# Designing a nanobody against a ChsH2 OB-fold domain protein

The target is a ChsH2 C-terminal OB-fold domain-containing protein from Actinomycetes.

Target sequence: MVGKVARDAATAEFFDGTARGELLLRRCHDGHLSSPYATACETCAAADLTATPAKGGGTVVSHAAAHRRDGTTLPLVIVELDEGPWWWSCVVGAEPHEVTTGARVRLHHERADGGSEAVPVFRLVAA

Starting nanobody, numbered sequentially along the chain: QVQLQESGGGLVQAGGSLRLSCKASGIPLGESLMTWYRQAPGKERELVALILPFGITDTVDSVKGRFTISRDNVQNTVYLEMNNLKPEDTAVYYCNALEQKSPKQYWGQGTQVTVSS

Predicted starting complex, target first:
């Protein structure tokens, strides 16, 4: 489902994490968690951040659909991770009408083929 | 203020190539869903390609293998490389940004691509 993805110097750590089945958040010394994009703590502005894996649970806070090649649509989401940070992603294995605000999701990883990086995606969790 | 500026359009013969650029100001592209749309005369605007944070991309089947979306976060620019262009690719191409923290969309003014047979 996801396209081929290759790392670069800026994304290498993130993709080391996805190879381990992780989505790496950024943690400051006070323990605040920030999104993977953060270069400074989103709560206190501390610049010295370390990587820490998300637990993988989250809630859909916004969704959209991208029209696909055969008339199908890709359920795009913003997920609020249980740890607080928001993350753009997609929901696999579900139809767009099944993906609603408030839906619970669980982190998974997909790889297009050999030589592609693993990418974080989400699946709906049955209530 | 957020502004998106497309460039790189023009007239090209079938089989040719163009590279579109969408330069952004006022928004960090690495945190946004970036999408290229196109609109041909008399048709509805349609999605062409999108890029999520960390370089996850998707393209519609009609252009898969011919078009590639990419992003340069230092230049704050999204690109659409278009190869093996066909007359049916003729359209105005628009860049769209959707912010994560405020679900507001931003559109560029568009750039014309004309593919002659």
């Amino acid at each position: 489902m996801v396209g081929k993805v290759a790392r670069d110097a800026a994304t290498a750590e993130f993709f080391d994490g996805t190879a381990r089945g992780e989505l790496l958040l950024r943690r400051c010394h006070d323990g605040h968690l920030s999104s993977p994009y953060a270069t400074a703590c989103e709560t206190c502005a501390a610049a010295d951040l370390t990587a820490t894996p998300a637990k993988g649970g989250g809630t859909v806070v916004s969704h959209a659909a991208a029209h696909r090649r055969d008339g199908t649509t890709l359920p795009l989401v913003i997920v609020e991770l249980d740890e607080g940070p928001w993350w753009w992603s997609c929901v696999v294995g579900a139809e767009p009408h099944e993906v609603t605000t408030g839906a619970r999701v669980r982190l998974h990883h997909e790889r297009a083929d050999g030589g592609s990086e693993a990418v974080p995606v989400f699946r709906l969790v049955a209530a | 203020q957020v502004q998106l500026q497309e460039s790189g359009g023009g007239l090209v013969q079938a089989g040719g190539s163009l590279r579109l650029s969408c330069k952004a100001s006022g928004i960090p592209l690495g945190e946004s869903l970036m999408t290229w749309y196109r609109q041909a005369p008399g048709k509805e605007r349609e999605l062409v390609a999108l890029i999520l944070p960390f370089g996850i991309t998707d393209t519609v089947d009609s252009v898969k293998g011919r078009f590639t979306i990419s992003r340069d976060n230092v230049q704050n620019t999204v690109y659409l490389e278009m190869n093996n262009l066909k007359p049916e690719d003729t359209a105005v191409y628009y860049c769209n940004a959707l912010e994560q923290k405020s679900p507001k969309q931003y559109w560029g003014q568009g750039t014309q691509v004309t593919v002659s047979s």

All structures and changes in binding described here are computed predictions, not measurements.

## Design 1: L98M + Q100D

This CDR3 pair is predicted to boost binding over the starting nanobody. M98 keeps leucine's contact with target W88 and adds a backbone hydrogen bond to it. The shorter D100 gives up glutamine's contacts with target I78 and W86, but still meets W88 and hydrogen-bonds to Y37, whose hydroxyl suits a carboxylate. Either replacement could be responsible, and both enter the reference, the best design so far.

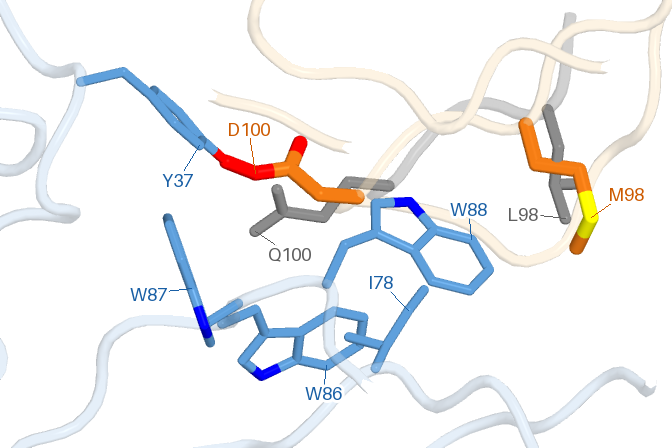
L98M and Q100D near target Y37, W86 and W88, with old side chains gray, new ones orange and target residues blue. The close-ups each come from a single predicted structure, whose polar contacts are dashed; the text counts only contacts that most of the models share.

## Design 2: E31Q + F54R + K101R

Predicted binding is reduced. In CDR1, Q31 meets target Y37 as glutamate did, while R101 in CDR3 stays peripheral. In CDR2, F54 lies among target T11, F14, F15, P36, Y37 and W87, and arginine loses F15 and P36. A charged chain probably suits this aromatic patch less well than a ring. The reference stands.

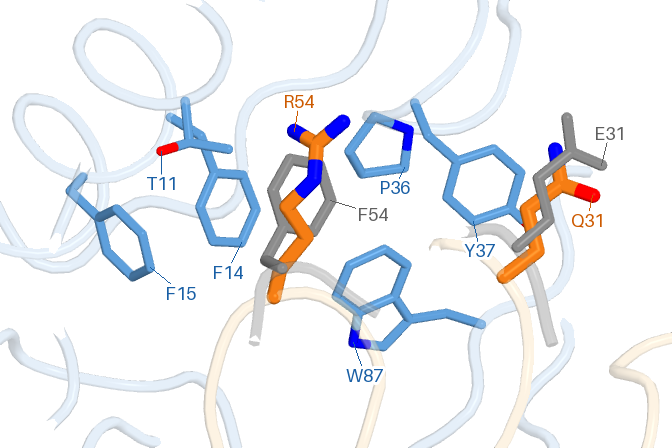
F54R and E31Q with target F14, F15, Y37 and W87.

## Design 3: G30D + F54I

The pair comes out far behind in the prediction and is dropped. G30 in CDR1 only grazes target Y37, whereas F54 has many neighbors that a branched isoleucine may cover poorly. The variant cannot be placed reliably on the target, so that explanation is tentative.

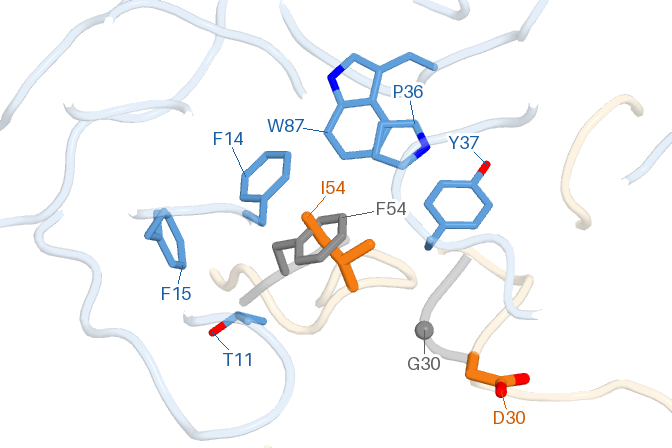
F54I and G30D with target F14, P36, Y37 and W87.

## Design 4: D58G + S102D

This design scores below the reference. D58 in CDR2 only brushes target M1 and L74 at this stage, and S102 in CDR3 has no consistent partner. The variant's position is uncertain, and the old contacts do not explain the loss. Neither replacement is kept.

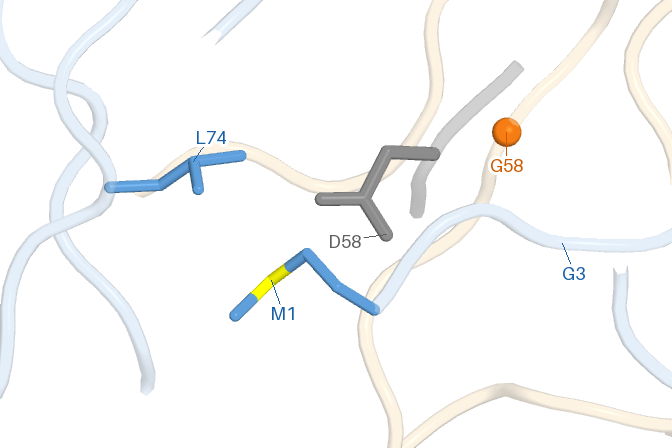
D58G with target M1, G3 and L74.

## Design 5: L52F + P53F + I56M

These CDR2 replacements are predicted to boost binding greatly. F52 keeps leucine's contact with target W88 and adds S89. F53 trades proline's contact with W88 for target T11 and F14, while holding Y37 and W87. M56 retains target V2 and V119 and extends to C90 and V121.

The binder's unchanged F54 leaves target T11, P36 and Y37 for S89, V119 and P120. The neighboring rings now share the hydrophobic patch, and broader coverage plausibly explains the gain. The replacements cannot be credited separately, and all three join the reference.

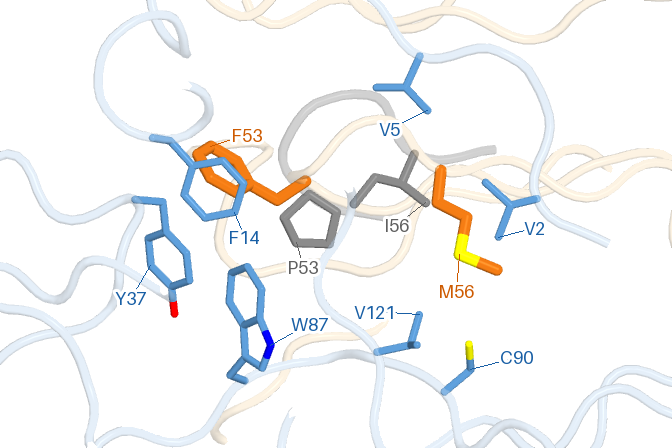
P53F and I56M with target V2, F14, Y37, W87, C90 and V121.

## Design 6: E31R + F53L + F54Y

Predicted binding falls sharply. The design reverses the charge of the binder's E31 beside target Y37, removes the F53 ring from target F14 and W87, and adds a hydroxyl to F54 near target V119 and P120. Any of these could disturb the fit, but no dependable model of the complex emerges. The reference is unchanged.

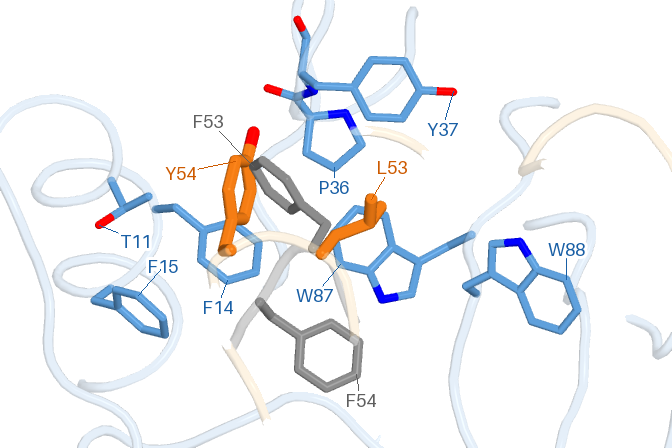
F53L and F54Y with target T11, F14, Y37 and W87.

## Design 7: G30R + D58Y

This pair scores far below the reference and is set aside. R30 finds no lasting partner. In the reference, D58 forms a salt bridge with target R68; tyrosine keeps the contact with target L74 but cannot supply the charge. The nanobody also shifts, with F54 losing target S89 and P120 and M56 losing C90. Both the missing bridge and the displaced CDR2 may contribute.

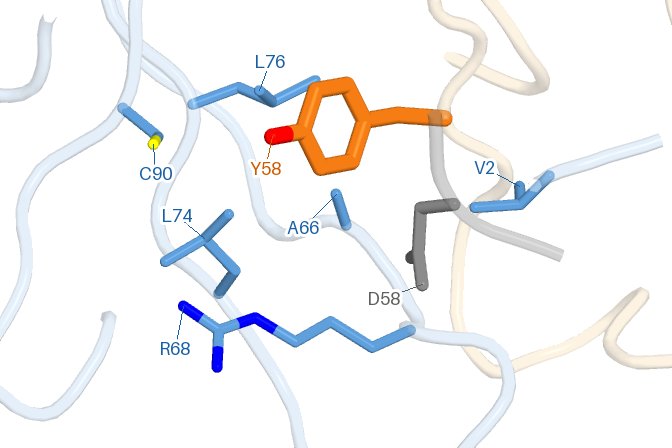
D58Y with target R68, L74 and L76.

## Design 8: F54L + D100F

The prediction puts this design far behind, and it is discarded. The nanobody adopts a different pose. L54 merely skims target A66, away from the patch phenylalanine occupied. F100 meets target V2, W88 and S89, without aspartate's hydrogen bond to Y37. Removing a ring and a polar anchor together seems to undo the arrangement.

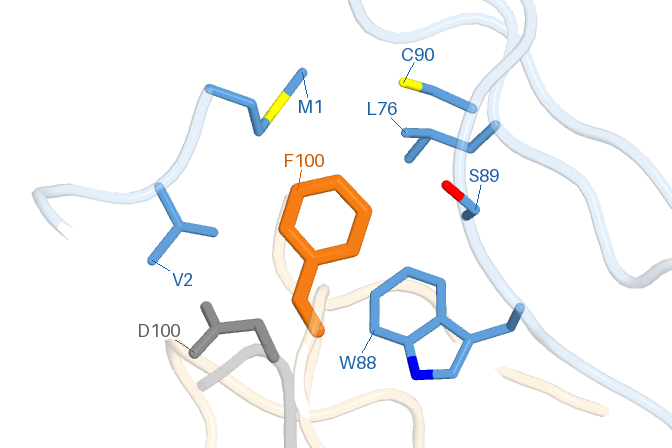
D100F with target V2, W88 and S89, the old binder laid onto the new pose.

## Design 9: G30Y + L50M + F54W

Together these are predicted to diminish binding greatly. Tyrosine adds bulk near target Y37, methionine replaces a CDR2 leucine resting against target L74 and L76, and tryptophan enlarges the ring beside target F14 and W87. Crowding is possible, though the binding geometry is too uncertain to tell. None is carried forward.

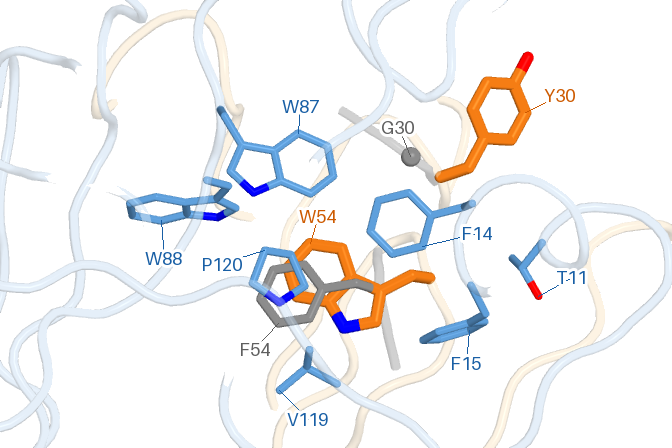
F54W and G30Y with target F14, W87, V119 and P120.

## Design 10: E99R + Q105E

This CDR3 pair comes out ahead in the prediction. E99 had a backbone hydrogen bond to target W88, whereas R99 only lightly touches I78 and W88. Position 105 has no stable contact before or after. These contacts do not explain the gain, but the binder's K101 newly meets target E42, so the effect may be indirect. Both replacements enter the reference.

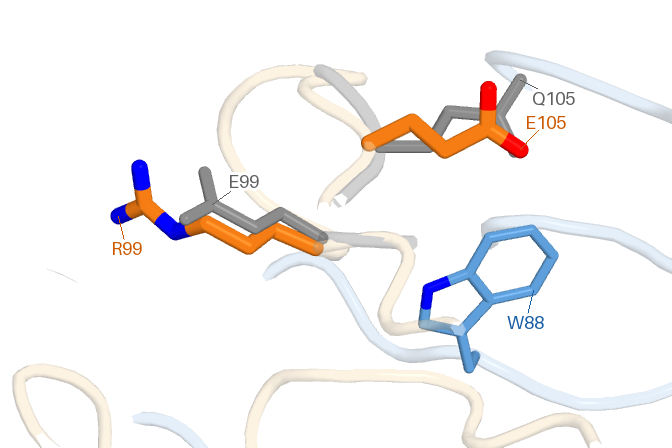
E99R and Q105E with target W88.

## Design 11: F52Y + R99F

Predicted binding is much reduced, so the reference stays. F52 lies against target W88 and S89, where an added hydroxyl might lack room or a partner. F99 removes a charge from a position with little direct contact. Without a trustworthy placement, the loss cannot be assigned to either.

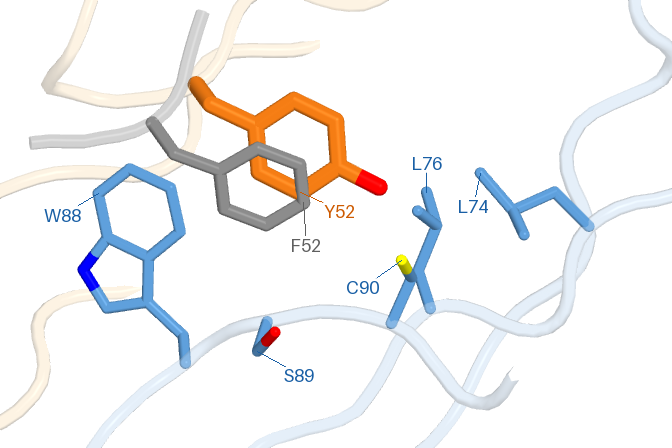
F52Y with target L74, L76, W88 and S89.

## Design 12: G30R + S102W

The design scores below the reference and is not kept. This time R30 rests against target Y37 and hydrogen-bonds to T39, while W102, like serine, finds no regular partner. Meanwhile F54 loses target S89 and M56 loses C90, as in design 7. The new peripheral contacts apparently do not make up for a looser CDR2.

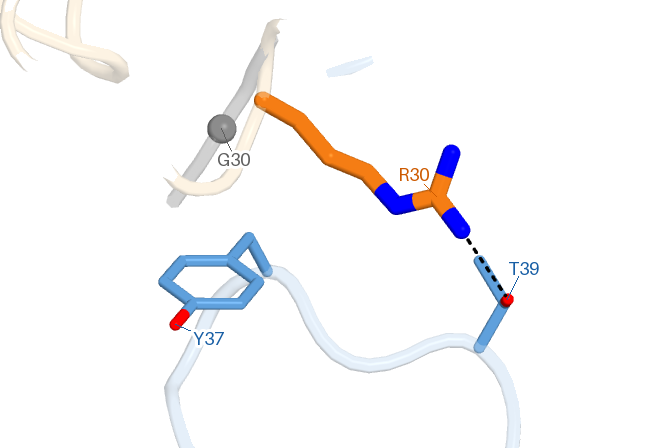
G30R with target Y37 and T39.

## Design 13: F54L + D100N

This combination lands far behind in the prediction and is dropped. Leucine again removes the ring beside target F14 and W87. Asparagine could in principle preserve aspartate's hydrogen bond to target Y37, yet the nanobody finds no convincing position. F54L, shared with design 8, is a suspect, though the lost charge may also matter.

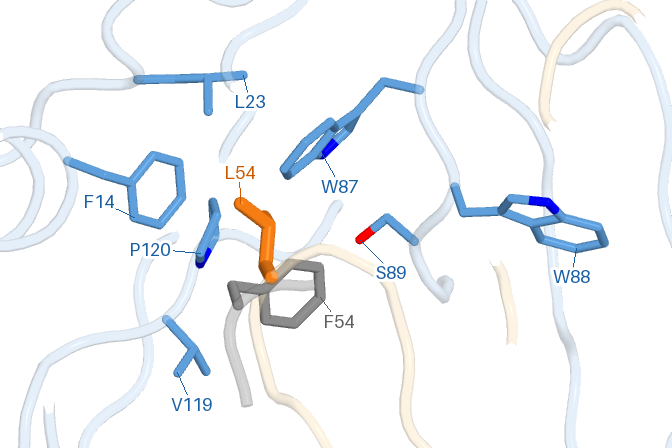
F54L with target F14, W87, V119 and P120, the variant laid onto the reference pose.

## Design 14: G55N + T57F + D58K

A large drop in binding is predicted for this CDR2 trio. N55, like glycine, scarcely reaches target V5. F57 gains contacts with target G3 and K4, including a backbone hydrogen bond to G3. K58 meets target M1, V2 and L74 but forfeits the salt bridge to R68. The nanobody shifts, pulling F52 off target W88 and F53 off T11 and F14, which probably outweighs the additions. The reference holds.

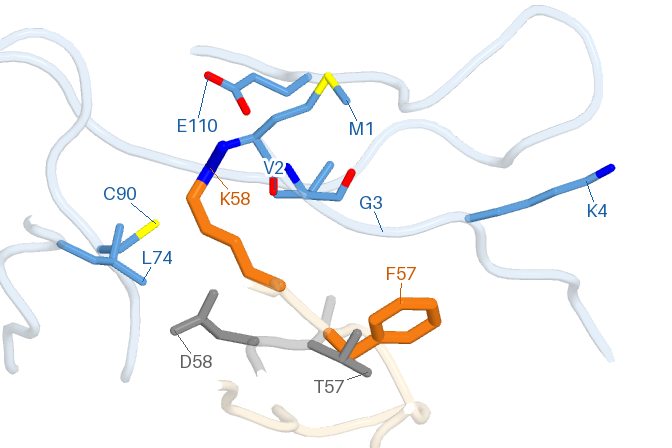
T57F and D58K with target M1, V2, G3, K4 and L74.

## Design 15: E31I + L33W + D100I

These replacements score far below the reference and are left out. The binder's E31 and D100 both contact target Y37, and isoleucine cannot provide D100's hydrogen bond. Tryptophan may also be too large where L33 in CDR1 meets target W88. Both ideas are inferences, since the modelled complex is unreliable.

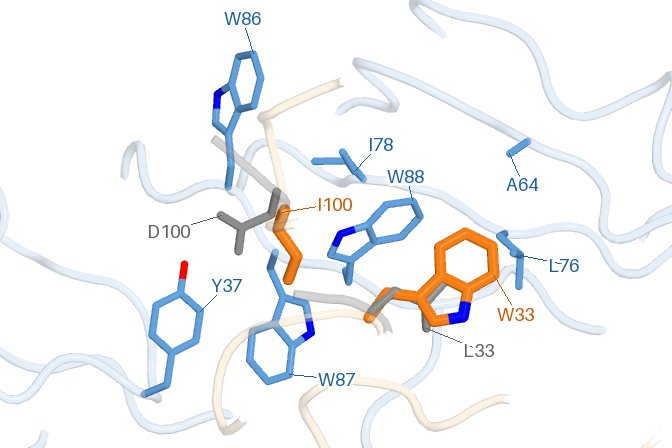
L33W and D100I with target Y37, I78 and W88, the variant laid onto the reference pose.

## The final design

The best overall is design 10, carrying L52F + P53F + I56M + L98M + E99R + Q100D + Q105E. Its interface is modelled with confidence, and its predicted binding is far better than the starting nanobody's.

Final sequence: QVQLQESGGGLVQAGGSLRLSCKASGIPLGESLMTWYRQAPGKERELVALIFFFGMTDTVDSVKGRFTISRDNVQNTVYLEMNNLKPEDTAVYYCNAMRDKSPKEYWGQGTQVTVSS

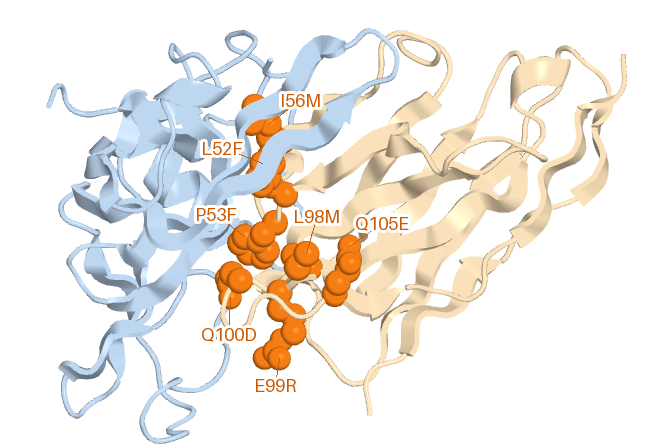
The final complex, with the target pale blue, the binder pale orange and side chains that differ from the start as orange spheres.

## What this target wants

The predictions favor a hydrophobic CDR2: F52 against target W88 and S89, F53 and F54 sharing F14 and W87, and a flexible M56 reaching V2, C90 and V121. The binder's L33 and M98 also cover target W88, and its L50 meets L74 and L76.

Around this core, they favor matched polar partners: binder D100 hydrogen-bonded to target Y37, and salt bridges from binder D58 to target R68 and from binder K101 to target E42.

They disfavor replacing the binder's F54, even with another aromatic residue, removing the acid at 58 or 100, or enlarging G30. Every such design falls behind, although each carries other replacements too. New contacts at the edge appear not to pay when they loosen CDR2's modelled hold on the target.